Mutating a minibinder against a Streptomyces ATP-binding protein

The starting design was a 76-residue minibinder that laid its third strand along a strand of the target, a Streptomyces ATP-binding protein, with its first helix covering the neighboring nonpolar surface. All structures and outcomes here were computed rather than measured, and may be mistaken.

Target sequence: MVYAEPMAQAVVEPAVRELMQQCADGQEPSTTVTLRGDDFNMCAHVRVRPTAPGQVRVSLACWVVNMDTARYFGSNPPSEDETRLPPDGTAAPDESLTSRVIGHLAARMHALDTPRPDDDGHLAVTVPLAAT

Starting binder: MSLPEKVLRSLAAAFAANAGMTLKRARVLTEIEVEDDDDGGYTETYSEFEIEGEDPSGRTSTRKFDLVITTRRRRR

Folding the sequences together gives this model.
């Protein structure tokens, strides 16, 4: 069971805010967060890059991680027709989950545009830096 | 406070609210950090959480979560 709003609020937004701090050096930092629980497994890849003064571009891709992906910690990988793999480059994002999560993120962070795919195919929005 | 801890705190509060529970306790049970210096370096953090809540009927329940965070510093 995956709740898009808690994912955006508790997982993705804190990651974006952490990466924003790293963007101050002209970097394009990224992080991958995998959350596993009793009845859900999910993964999010977040990347932040500078665009113009006072704003950043945030890209997001989300996956539902297979319960059998014990390969994070050891075993042989499952067969290729069983998998929604982690974002190490082999599986397409879950479009429905990603769209819902980035929509919540956009609302929470006051995005300047609507979510659209970037050049890498991940959904992205432009958000203002905090007025601090 | 580290990103894993910030995520765990926010997740505990949001999960309890969405699951109809009163949050009683959120604990970090285990935290392991691994650094890999390949390709400009990155950090992998493994954390175990326990979230304890009370439902409207007064029953307590505990849920456990694993959180893996991989952060790469981009070097171009």
């Amino acid at each position: 069971m995956v709740y898009a709003e808690p994912m955006a609020q508790a997982v993705v937004e804190p990651a974006v805010r952490e990466l924003m701090q790293q963007c101050a050096d002209g970097q394009e930092p990224s992080t991958t967060v995998t959350l596993r629980g009793d009845d859900f497994n999910m993964c999010a890849h977040v990347r932040v890059r500078p665009t113009a003064p006072g704003q950043v571009r945030v890209s997001l891709a989300c996956w539902v991680v297979n319960m059998d992906t014990a390969r994070y910690f050891g075993s042989n990988p499952p067969s290729e027709d069983e998998t929604r793999l982690p974002p190490d480059g082999t599986a397409a994002p879950d479009e429905s989950l990603t769209s819902r999560v980035i929509g919540h993120l956009a609302a929470r962070m006051h995005a300047l545009d609507t979510p659209r795919p970037d050049d890498d195919g991940h959904l992205a929005v432009t958000v203002p830096l905090a007025a601090t | 406070m580290s990103l894993p801890e910030k995520v765990l705190r926010s997740l505990a509060a949001a999960f309890a609210a969405n699951a109809g529970m009163t949050l009683k306790r959120a604990r970090v049970l285990t935290e392991i950090e691994v650094e890999d210096d390949d390709d400009g370096g990155y950090t992998e953090t493994y954390s175990e959480f326990e979230i304890e809540g009370e439902d409207p009927s007064g029953r307590t329940s505990t849920r456990k979560f694993d959180l893996v965070i991989t952060t790469r510093r981009r070097r171009r």

Binder residues 66, 68, 70 and 72 formed backbone hydrogen bonds with target Arg36, Thr34, Thr32 and Ser30, respectively. Along the helix, Leu3, Val7, Leu11 and Phe15 supplied hydrophobic packing. Each round mutated the parent, meaning the best design so far.

1. Asn18→Leu replaced a helix residue that grazed target Pro6. The variant ranked worse and was dropped. It could not be placed confidently on the target, so no contacts explained the loss.

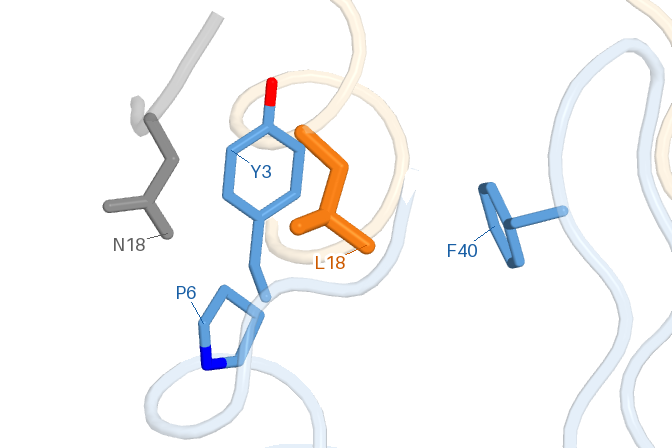
Asn18→Leu overlaid on the parent's pose near target Tyr3, Pro6 and Phe40, with the old side chain gray, the new one orange and target residues blue. Here and below, any dashes link polar atoms that lie close in one sampled model; only those that persist from model to model count as bonds in the text.

2. Leu11→Gln changed a helix residue resting on target Ala10 and Leu35, and Arg63→Pro a strand residue without a steady contact. Predicted binding was far worse, with no reliable pose. A polar group in the hydrophobic patch or a proline in the strand could each have been responsible.

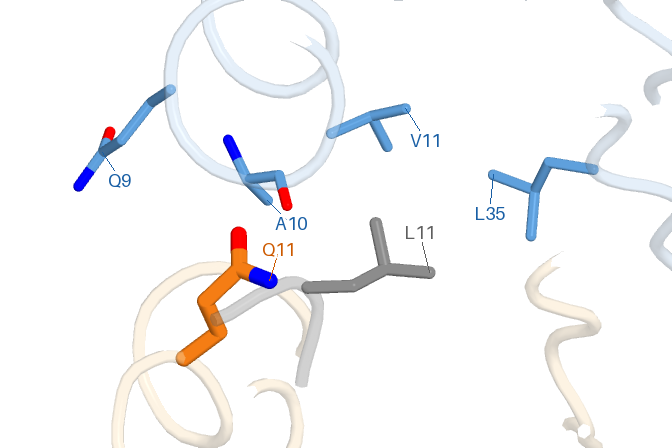
Leu11→Gln overlaid on the parent's pose near target Ala10, Val11 and Leu35.

3. Arg72→Val altered the strand residue paired with target Ser30. The ranking hardly moved, and the parent stayed. Valine kept the pairing, as expected for a bond between backbones.

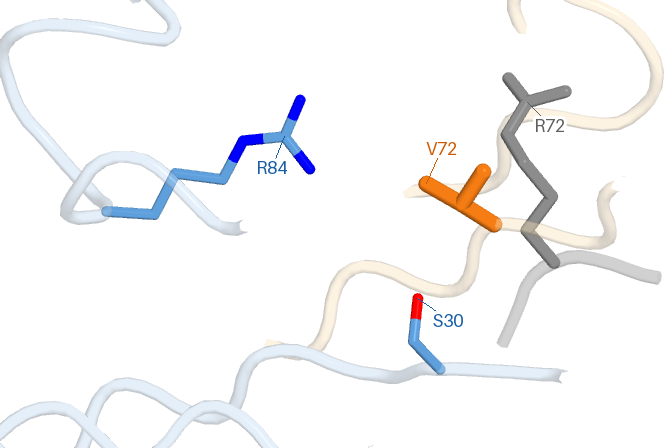
Arg72→Val with target Ser30 and Arg84.

4. Glu5→Gln, at a helix position with no lasting target contact, came with Val68→Glu, opposite target Thr34. The pair ranked better and became the parent. Glu68 kept the backbone bond and binder Arg63 now touched target Asp38, but neither mutation could be credited alone.

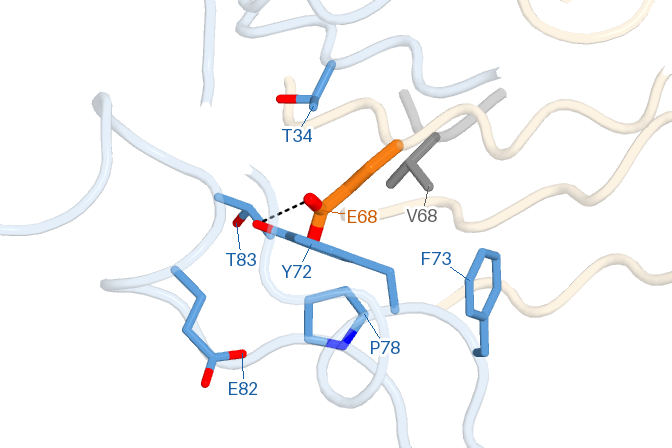
Val68→Glu with target Thr34, Tyr72 and Phe73.

5. Arg63→Trp, Leu67→Phe and Arg76→Tyr replaced residues that met target Asp38, Leu35 and, faintly, Glu28. The set was computed to be strongly unfavorable. No dependable pose emerged; the aromatic rings may have been too bulky for the strand interface.

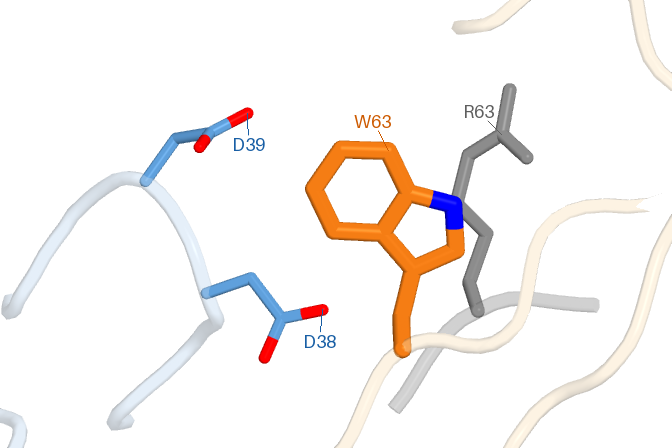
Arg63→Trp with target Asp38 and Asp39.

6. Leu11→Val shortened a side chain touching target Ala10, Leu35 and Phe40, while Ile69→Val and Arg72→Gln changed the partners of target Val33 and Ser30. Predicted to bind better, this became the parent. The new residues retained target Leu35, Val33 and Ser30, respectively. Smaller hydrophobes apparently sufficed, though the contacts left the gain unexplained.

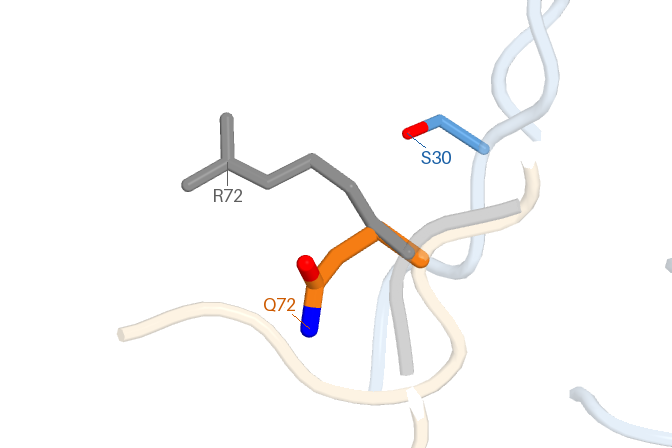
Arg72→Gln with target Ser30.

7. Ile32→Glu, Glu44→Arg and Glu68→Asn changed one residue per strand: the first had touched target Pro77, the second Thr83 and Arg84, and the third Thr34. The variant ranked about level and was not kept. Contacts at binder 32 and 44 faded while the backbone bond at 68 survived, suggesting those outlying contacts mattered little.

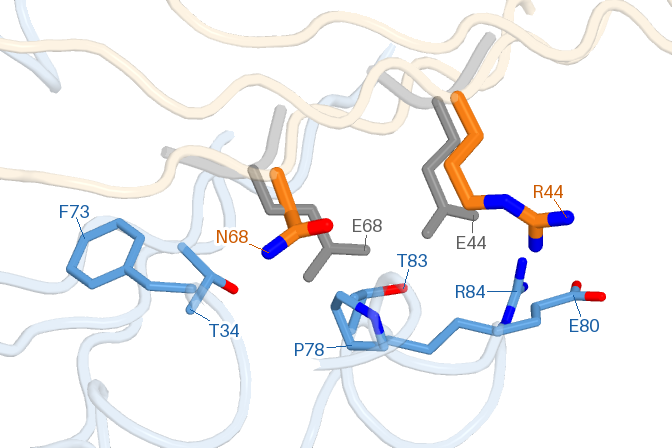
Glu68→Asn and Glu44→Arg with target Thr34, Thr83 and Arg84.

8. Ser10→Gln, Tyr42→Ala and Leu67→Gln came together. The serine had rested on target Ala10, the tyrosine had bonded to Arg84's backbone, and the leucine had brushed Val33 and Thr34. The result ranked far worse. Both glutamines made contact, but Ala42 lost the hydrogen bond, and binder Tyr46 left target Phe73 and Pro78. Those losses, or polar Gln67 against target Val33 and Leu35, were plausible causes.

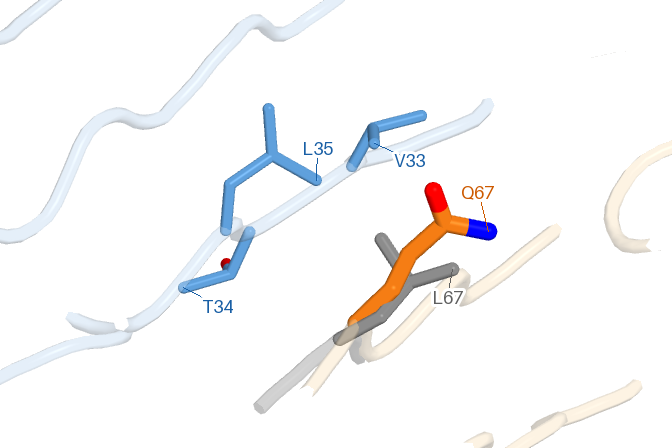
Leu67→Gln with target Val33, Thr34 and Leu35.

9. Lys6→Asp reversed the charge paired with target Glu18, alongside Ile32→Asp at target Pro77 and Phe65→Tyr at target Leu35 and Gly37. This design was predicted to bind far worse. Neither aspartate held a contact, and Tyr65 traded target Leu35 for Phe73. The lost salt bridge and hydrophobic packing may both have counted.

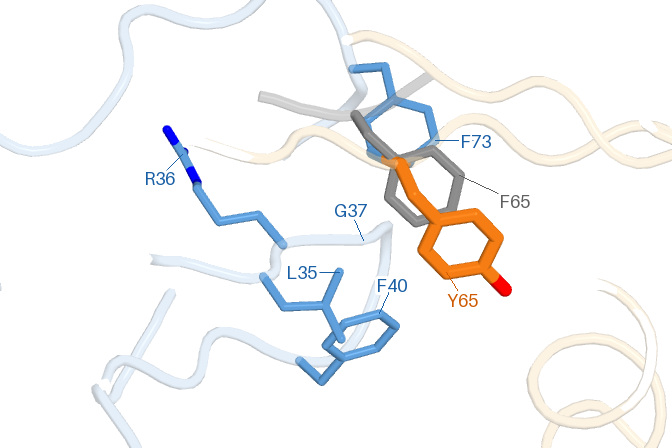
Phe65→Tyr with target Leu35, Gly37, Phe40 and Phe73.

10. Ala14→Glu and Glu48→Arg changed residues in light contact with the target, the former at Pro6 and Ala10, the latter at Gly74. Together they were computed to be highly unfavorable. Arg48 reached target Phe73, while Glu14 pressed on target Pro6 near Glu5. Charge repulsion or crowding seemed likely, and binder Val11 also lost target Leu35.

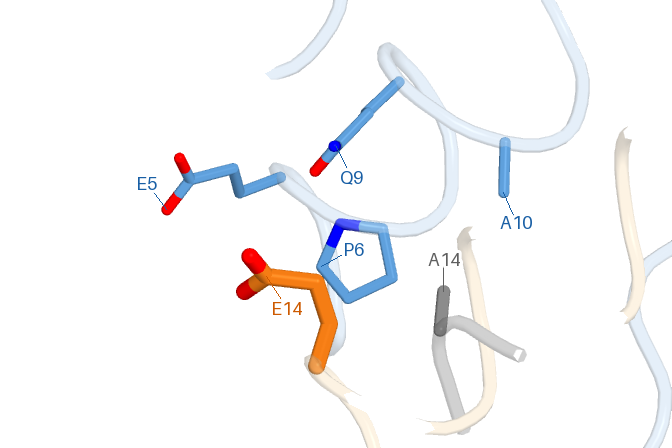
Ala14→Glu with target Glu5, Pro6 and Ala10.

11. Asp66→Glu lengthened the residue paired with target Arg36. Predicted binding was essentially unchanged, so the parent stood. The backbone bond and the charge were both preserved, which probably explained the tolerance.

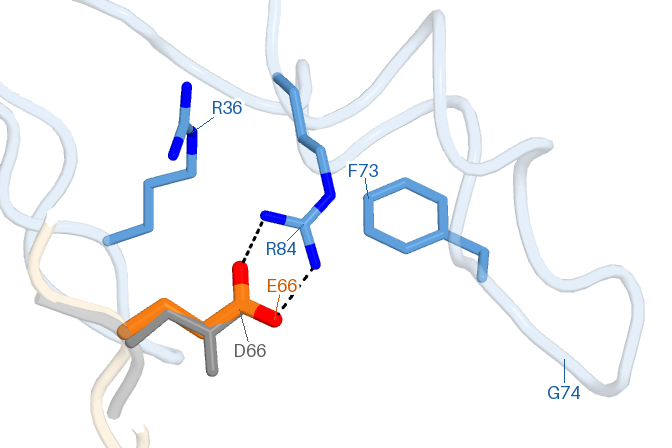
Asp66→Glu with target Arg36, Phe73 and Arg84.

12. Val7→Ala trimmed a residue skimming target Ala10, Val11 and Val33, Arg63→Lys altered a salt bridge to target Asp38, and Gln72→Gly changed the partner of target Ser30. The variant ranked far worse. The pose shifted, the salt bridge vanished, and Gly72 bonded to target Thr31 and Thr32 instead. A flexible glycine, or an Ala7 reaching only target Ala10, may have let the strand slip.

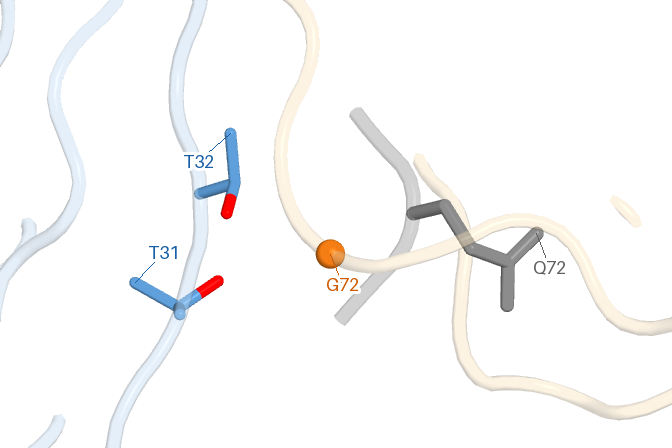
Gln72→Gly with target Thr31 and Thr32, the parent overlaid on the new pose.

13. Asp66→Pro changed the residue hydrogen-bonded to the backbone of target Arg36. This single mutation was computed to be very unfavorable, leaving no trustworthy pose. Proline lacks an amide hydrogen and fits strands poorly, so it probably broke the pairing.

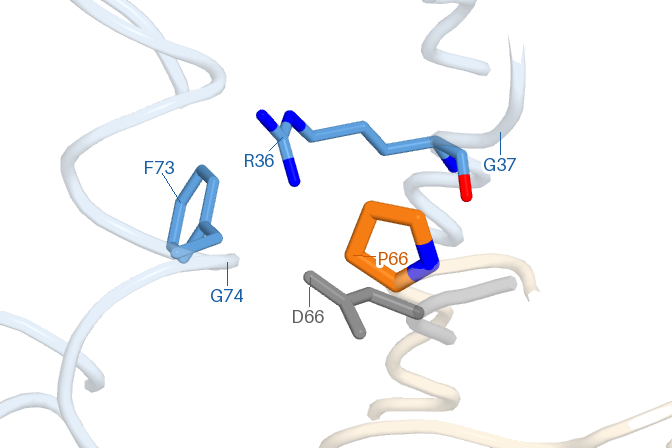
Asp66→Pro overlaid on the parent's pose near target Arg36 and Gly37.

14. Val7→Ile enlarged the helix residue that only just reached target Ala10, Val11 and Val33. It ranked better and was carried forward. Ile7 settled against target Val11 and Val33, so its extra carbon likely filled a nonpolar gap between the target's helix and strand.

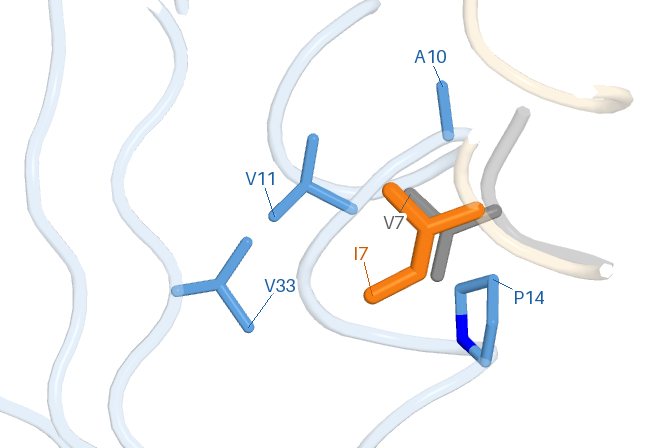
Val7→Ile with target Ala10, Val11, Pro14 and Val33.

15. Asp66→Glu, opposite target Arg36, was tried on the new parent. It again ranked about the same and was set aside. This time Glu66 added a salt bridge to Arg36 and touched target Thr69, but surface charge pairs often gain little over contact with water.

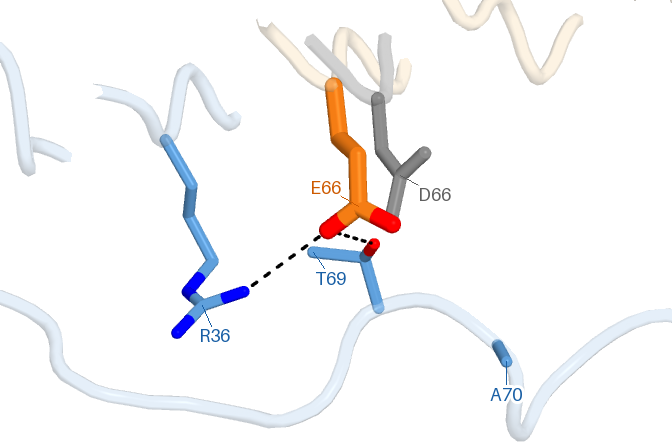
Asp66→Glu with target Arg36, Thr69 and Ala70.

16. Phe15→Leu and Asn18→Leu joined Asp66→Glu, still opposite target Arg36. Both old helix residues had grazed target Phe40, and Asn18 also Pro6. The combination was computed to be favorable and became the parent. Leu15 met target Leu35, Leu18 covered target Tyr3 and Pro6, and Glu66 kept its backbone bond. Since Leu18 alone had ranked worse in round 1, its fit may have depended on its neighbors, perhaps the smaller residue at 15.

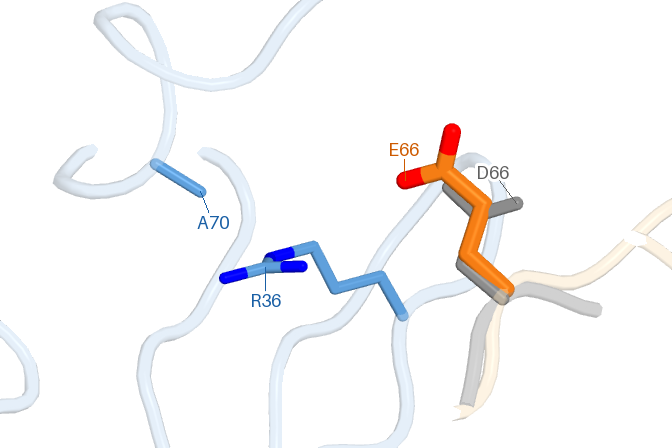
Asp66→Glu with target Arg36 and Ala70.

17. Ala19→Glu and Thr43→Gln changed residues without steady target contacts, and Gln72→Val the partner of target Ser30. Binding was predicted to be worse. Val72 kept its bond, but Glu19 sat near target Asp39 and binder Leu15 left target Leu35, suggesting that repulsion disturbed the helix.

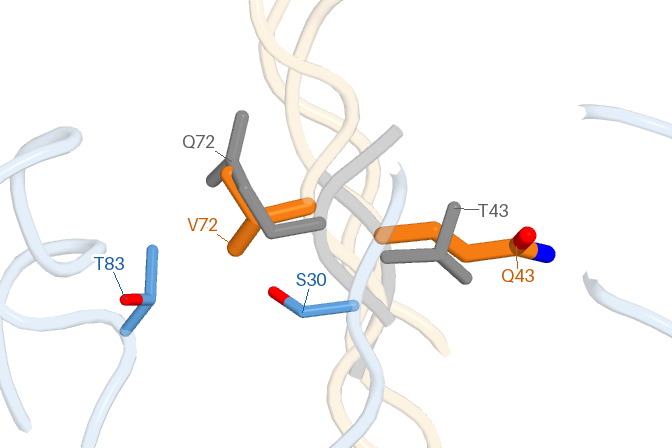
Gln72→Val and Thr43→Gln with target Ser30 and Thr83, the parent overlaid on the new pose.

18. Arg9→Gln and Ala19→Glu, both at helix positions free of steady contacts, accompanied Gln72→Val opposite target Ser30. This also ranked worse, and Glu19 again approached target Asp39. Because valine at 72 had been neutral in round 3, the added acid was the likeliest cause, though it was never tested alone.

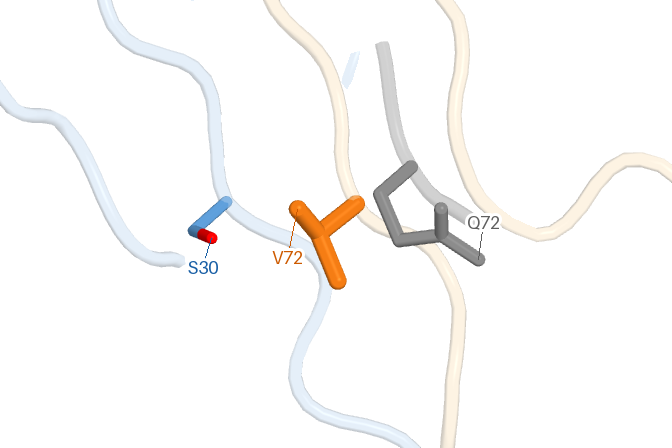
Gln72→Val with target Ser30.

The best design came from round 16 and ranked far better than the start, with a confidently predicted interface. It carried Glu5→Gln, Val7→Ile, Leu11→Val, Phe15→Leu, Asn18→Leu, Asp66→Glu, Val68→Glu, Ile69→Val and Arg72→Gln.

Final binder: MSLPQKILRSVAAALAALAGMTLKRARVLTEIEVEDDDDGGYTETYSEFEIEGEDPSGRTSTRKFELEVTTQRRRR

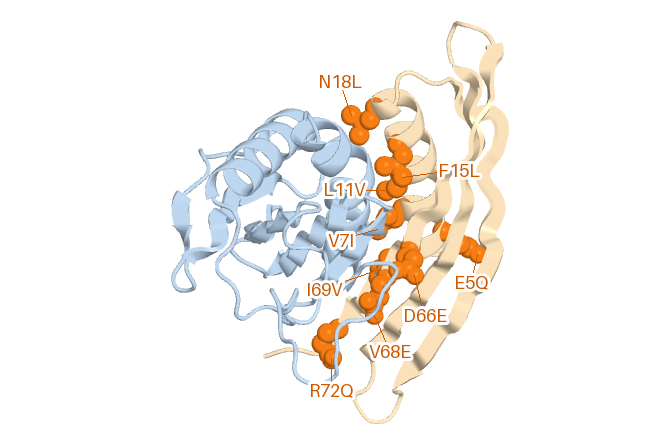
The final complex, with the target pale blue, the binder pale orange and side chains that differ from the start as orange spheres.

Against this target, the predictions favored an unbroken strand pairing through binder positions 66, 68, 70 and 72. Because those bonds used the backbone, several side chains were tolerated at 66, 68 and 72. Next to them, Phe65 and Val69 provided nonpolar packing on target Phe40 and Val33.

They also favored an aliphatic helix face: Leu3 on target Pro14 and Ala15, Ile7 on target Val33, Val11 and Leu15 on target Leu35, and, in that setting, Leu18 on target Tyr3 and Pro6. Isoleucine at 7 was the only gain traced to a single mutation.

The clearest thing to avoid was proline at binder 66. With less certainty, since they came in combinations, the predictions disfavored glycine at 72, glutamine at 11 or 67, added aromatic bulk at 63 and 67, and acids at 6, 14 or 19, positions near target Glu18, Glu5 and Asp39.